# Designing a minibinder against the FMN phosphatase YigB

The target is YigB, a HAD superfamily FMN phosphatase from Nonomuraea thailandensis.

Target sequence: MDYGGTLSAPNTHVDPVLGQRPVDPRAIIAVRELHDLDYALALSSNNRPGQDRSLALRQAGIEDMFDAVVTSEEVGVGKPAREFYRRVIATFGVPPDQVMSVGNNLTNDVVGALQYGFGGAVLIRHDGALRTGEVLPAGAVMITHIDELADLLRRSPWPLRP

Starting binder sequence: MSERIRELIEILRRIAFRLKRERPDAEPRQIIKRAHREFRRAVRDASFDDLEEVRERQYELLLRELR

Predicted complex (target, then binder):
């Protein structure tokens, strides 16, 4: 699960105390729903130095619902590098085809993840549209906001279910 | 296989089979997921390389054995 534009709203201001955009209240609901459905969750973030994603999750009251937080700062490389995806998959203890990628970046969260071998991907686009020149690959679906994710998973035949 | 990997495998397997006994009708994939969560807490210092090797050696085997 990605942070910027996925857990945080795209037009919110950087919180001076956090040094980053705070978690969107709708994302808090979505994370709680996924956790209640017994999904394992990892945060997968291309962060900048000083962006403490664990602190942002804790301030939102959802840190304990994530089994792992994997950041590009910690790994030394970010999405779409294979080493980053390898580190994310290692946190789950299952093959990559049992893991779904969710985020707002077509290259990093959809195409790169599927090429690595993730079992599926969800692209979040708040305006409901692909940008000019973008193609949604096989194995991916698009939603408008992360709070649609639990209903999508109940309806969709994903490789890994609780 | 290193002695560390053998040790990690033993820990993971012990947790997985205990969880199977507690929930005999649970799907093997769900048992593995739960076992891995508990395993991670027990061996917080395991490297990502070690975690990957343990999965590569054990996932398919556990999937069959927990049926």

Every structure and every effect on binding described here is a computer prediction, not a measurement.

## Design 1: R29Q and R55Q

With R29Q and R55Q, predicted affinity decreases sharply relative to the starting binder, our first parent. There, R29 on helix 2 hydrogen-bonds to target Q98, and R55 on helix 3 lies against the target's G93–V94–P95 loop. The shorter, neutral glutamines may not reach these partners, but the variant cannot be placed reliably, and either change could be responsible.

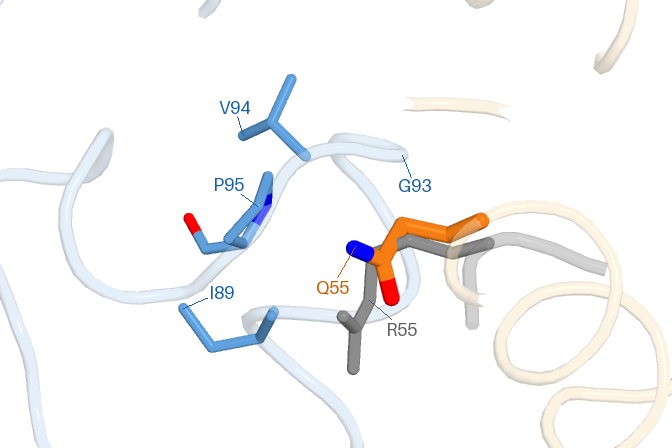
R55Q beside target G93, V94 and P95, with the old side chain gray, the new one orange and target residues blue. In every panel, a dashed line is a polar contact in that particular model; the description keeps to bonds found in a majority of the models.

## Design 2: R40H and F48Y

R40H with F48Y ranks far worse, leaving the binding mode uncertain. The parent's R40 hydrogen-bonds to the backbone of target T91, and its F48 rests on target R87 and A90. Histidine shortens the first side chain and tyrosine adds a hydroxyl to the second; their effects cannot be separated.

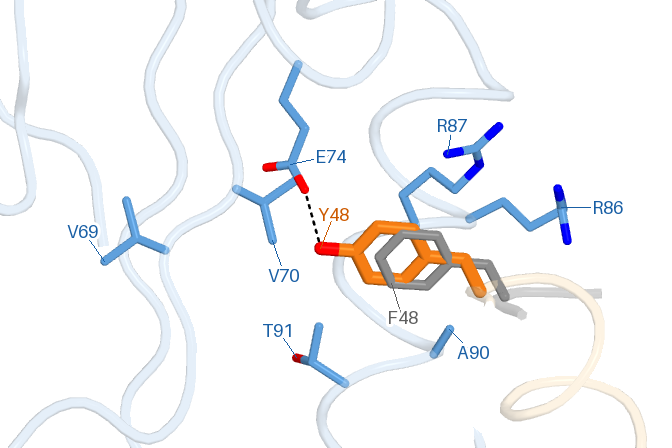
F48Y near target R86, R87, A90 and T91.

## Design 3: R55K and Y59R

The modelled interaction gets much weaker with R55K and Y59R, and no dependable complex emerges. Both original side chains cover target V94 and P95. Positive charge is kept at 55 and added at 59, so this nonpolar patch may care more about shape than charge.

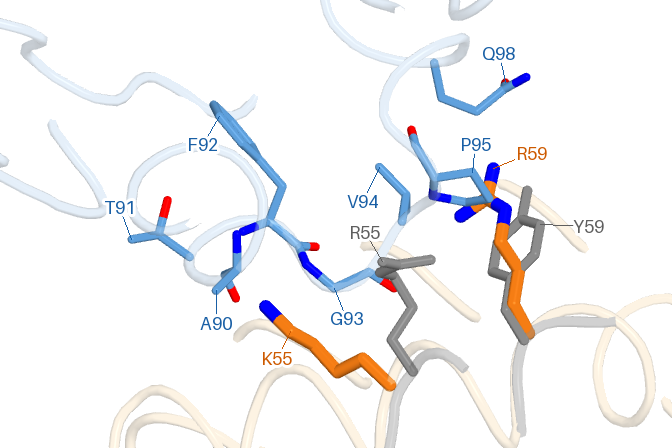
R55K and Y59R laid onto the parent's pose, near target G93, V94, P95 and Q98.

## Design 4: R37Y and D49L

Combining R37Y and D49L greatly decreases predicted affinity. The parent has salt bridges from R37 to target D67 and from D49 to target R86. Neither uncharged replacement can form one, which plausibly explains why the binder finds no clear position.

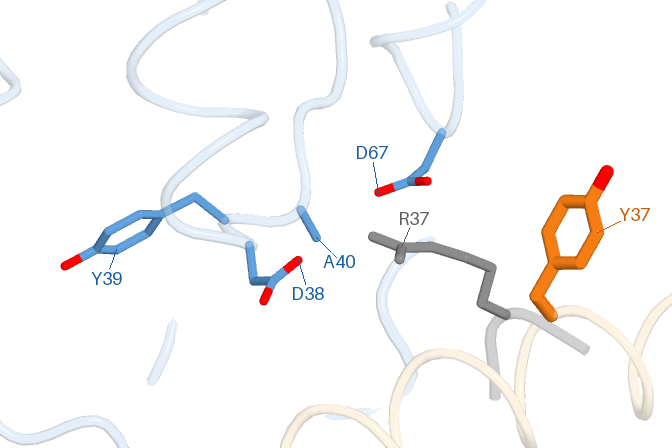
R37Y near target D38 and D67.

## Design 5: R37K

R37K ranks about level with the parent. Lysine keeps the salt bridge that arginine makes to target D67, suggesting that either long, positive side chain serves here. The parent stays unchanged.

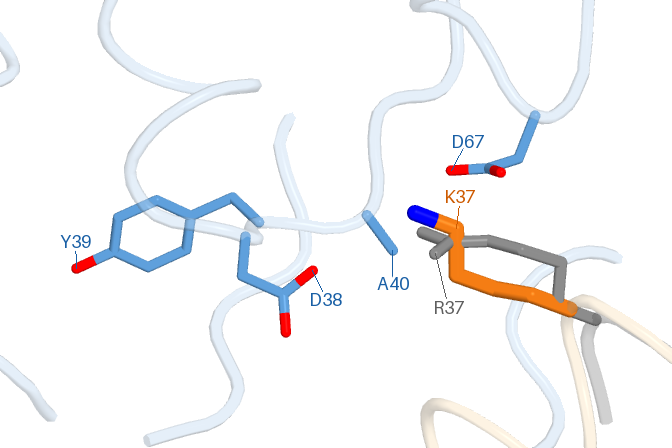
R37K beside target D67 and D38.

## Design 6: R55V

On its own, R55V makes the modelled interaction much weaker, with no trustworthy placement of the binder. Valine is nonpolar, but probably too short to cover target G93, V94 and P95 as arginine does. Arginine offers a long packing surface as well as a charge.

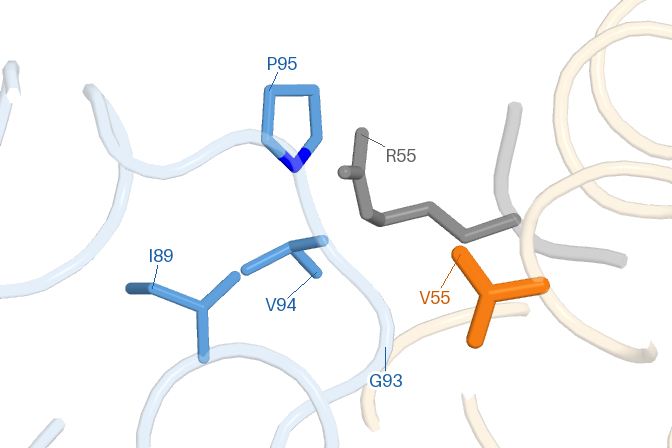
R55V next to target G93, V94 and P95.

## Design 7: K33L and E52R

Predicted affinity decreases steeply with K33L and E52R, and the docking becomes uncertain. On helix 2, the parent's K33 makes a salt bridge and a backbone hydrogen bond to target D38 while touching target A40. On helix 3, E52 pairs with target R86. Leucine cannot make those polar bonds, and arginine may repel R86; either could account for the loss.

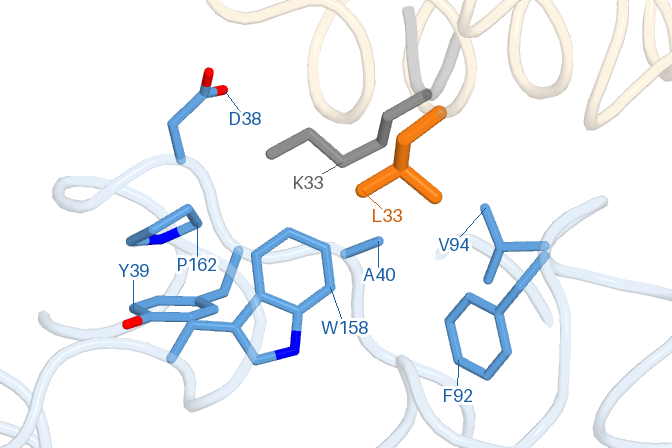
K33L near target D38, Y39 and A40.

## Design 8: L51Y and R55I

The design carrying L51Y and R55I ranks far worse and has no well-defined binding mode. The parent's L51 only grazes target A90. Tyrosine might crowd that spot, while isoleucine, like valine, may be too short to replace R55 along the target loop.

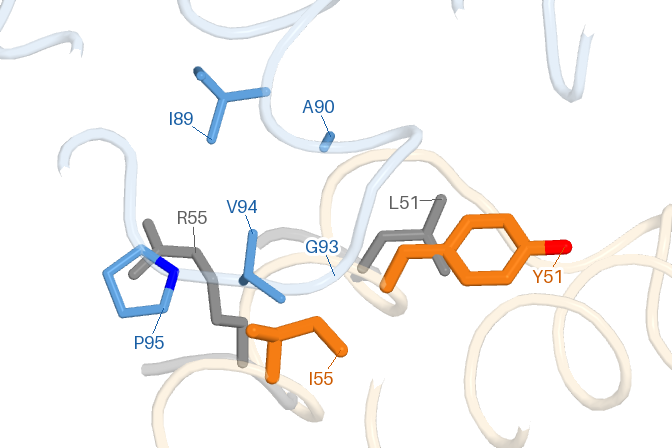
L51Y and R55I near target A90, G93, V94 and P95.

## Design 9: R34H

R34H increases predicted affinity. At this helix 2 position, a salt bridge to target D38 gives way to a hydrogen bond with the same residue. With the binder's K33 already pairing with D38, another positive charge may be unnecessary, though the contacts alone do not explain the gain. This design becomes the parent.

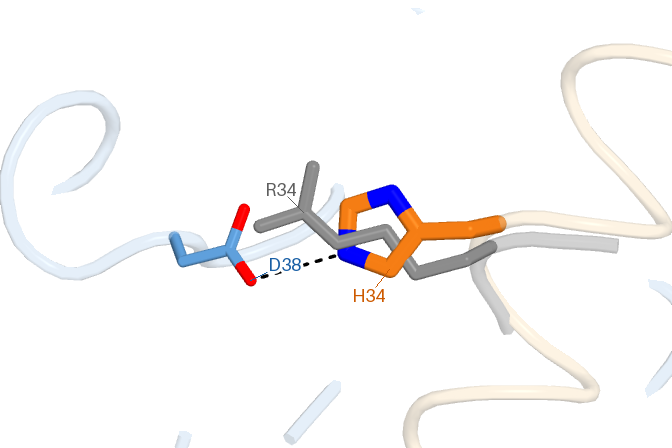
R34H beside target D38.

## Design 10: F48V and D50E

The modelled interaction gets stronger with F48V and D50E. Valine keeps phenylalanine's contact with target R87 but gives up target A90, while position 50 has no consistent target contact before or after. A compact side chain may sit more easily against this target helix, but neither change is tested alone. Both are carried forward.

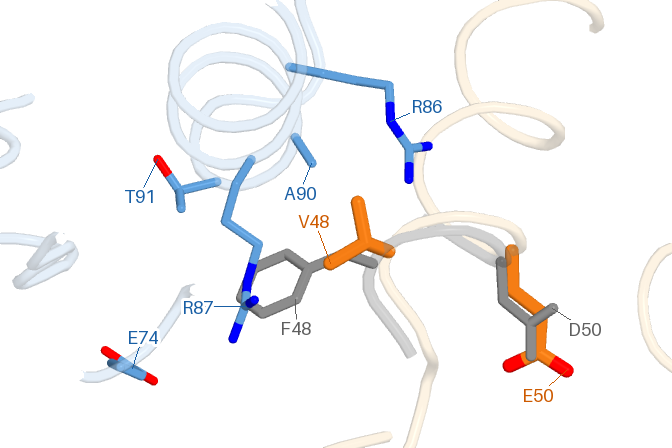
F48V and D50E, shown with target R86, R87, A90 and T91.

## Design 11: V48M

V48M ranks far worse than the new parent. Methionine still touches target R87, but elsewhere the binder's R29 loses its hydrogen bond to target Q98. The longer, more flexible side chain may shift how the binder sits, although size alone is a doubtful explanation, since bulky phenylalanine supported a complex earlier.

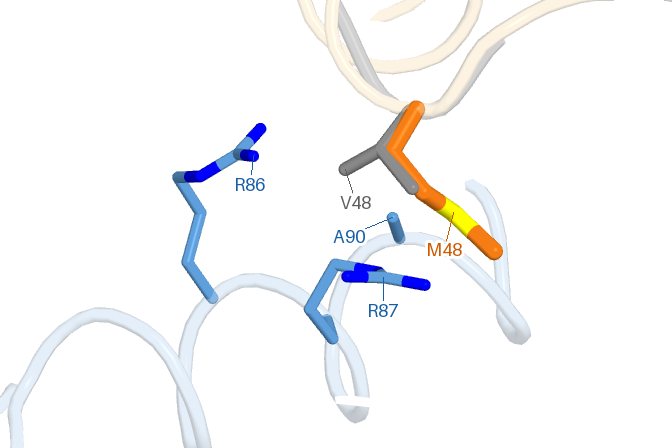
V48M against target R86, R87 and A90.

## Design 12: K33R and R55L

Together, K33R and R55L cause a large decrease in predicted affinity. Arginine preserves lysine's contacts with target D38 and A40. Leucine touches target G93 and V94 but no longer reaches P95, and the binder's R37 loses a salt bridge it makes to target D38 in the parent. Poorer loop coverage would fit the R55V result, though K33R may contribute.

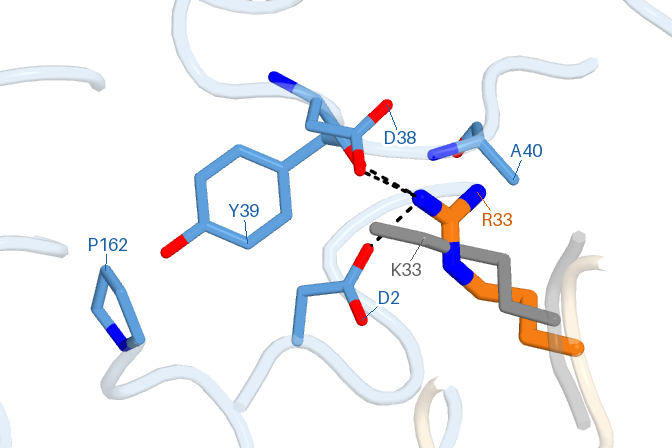
K33R near target D38, Y39 and A40.

## Design 13: H34Y

H34Y leaves the modelled interaction essentially unchanged. Tyrosine hydrogen-bonds to target D38 as histidine does, so either polar ring seems adequate. The salt bridge from binder R37 to D38 disappears at no apparent net cost. The parent keeps H34.

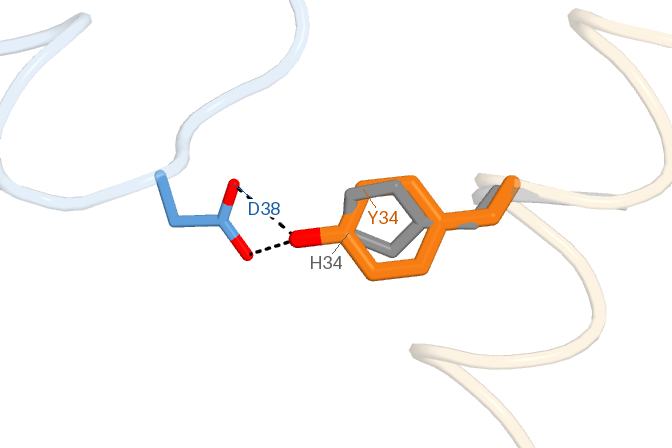
H34Y beside target D38.

## Design 14: R37L and R55H

With R37L and R55H, the design ranks far worse and cannot be positioned with confidence. Leucine lacks the charge that pairs the parent's R37 with target D38 and D67. Histidine, meanwhile, has less reach than R55 along target G93 to P95. Both are plausible causes.

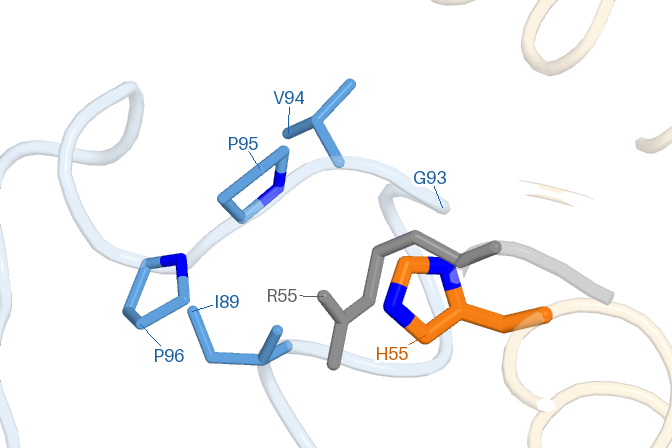
R55H near target G93, V94, P95 and P96.

## Design 15: I32L and Y59R

I32L plus Y59R makes the modelled interaction much weaker. Position 32, on helix 2, loses a faint contact with target G93. Arginine at 59 keeps contact with target V94 and P95 and adds a hydrogen bond to target Q98. Elsewhere, binder V48 gains contact with target R86, while binder R40 loses its bond to the target's T91 backbone. Tyrosine's flat ring may suit the loop better, but the contacts do not settle the cause.

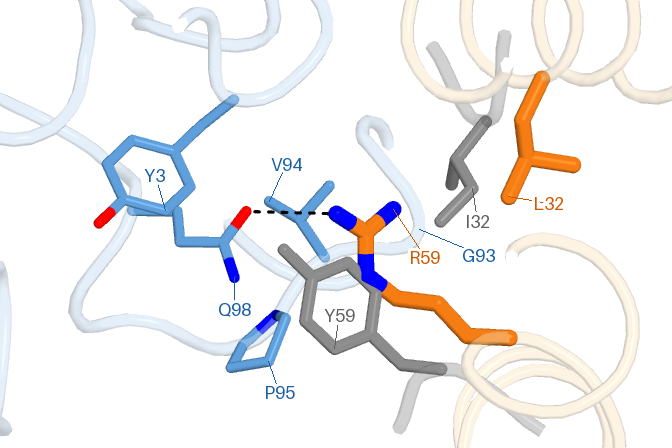
I32L and Y59R near target G93, V94, P95 and Q98.

## Design 16: L12Y and H36W

Predicted affinity increases with L12Y and H36W. On helix 1, tyrosine just brushes target G93, where leucine had no consistent contact. On helix 2, tryptophan lies against target F92 and G93 as histidine did, but its backbone hydrogen-bond partners are target A90 and T91 instead of T91 and G93. The larger rings may fit the end of this target helix more snugly, though neither can take sole credit.

Neighbours adjust too: binder R40 moves its backbone hydrogen bond from target T91 to D67, V48 gains contact with target R86, and R37 loses its bridge to target D38. Both changes are kept.

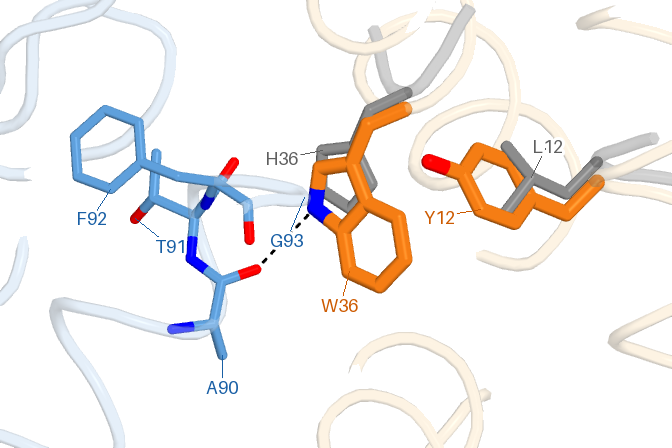
L12Y and H36W near target A90, T91, F92 and G93.

## The resulting binder

Design 16 is the best overall. It carries L12Y, R34H, H36W, F48V and D50E, ranks far better than the starting binder, and has a confidently predicted interface.

Final sequence: MSERIRELIEIYRRIAFRLKRERPDAEPRQIIKHAWREFRRAVRDASVDELEEVRERQYELLLRELR

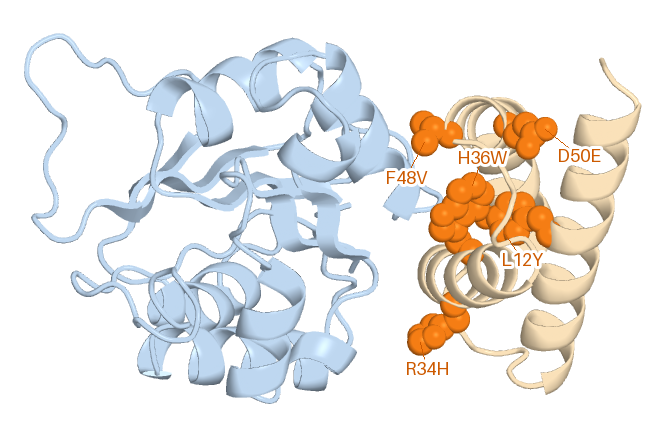
The final complex, with the target pale blue, the binder pale orange and side chains that differ from the start as orange spheres.

## What this target wants from a binder

On binder helix 2, the predictions favor positive side chains facing the target's acidic loops: K33 for D38, and arginine or lysine at 37 for D67. Position 34 does better with a hydrogen-bonding ring, histidine or tyrosine, than with arginine. W36, introduced together with Y12, covers target F92 and G93 and bonds to the nearby backbone, while R40 reaches the backbone of target D67.

On helix 3, they favor acidic D49 and E52 opposite target R86, and compact V48, introduced with E50, against target R86 and R87. Long R55 and aromatic Y59 cover the target's G93–P95 loop.

The clearest changes to avoid are valine at 55 and methionine at 48, each very costly alone. Every other replacement of R55, and every design that removes the charge at 33, 37 or 49 or reverses it at 52, also ranks far worse, though only as part of a paired change.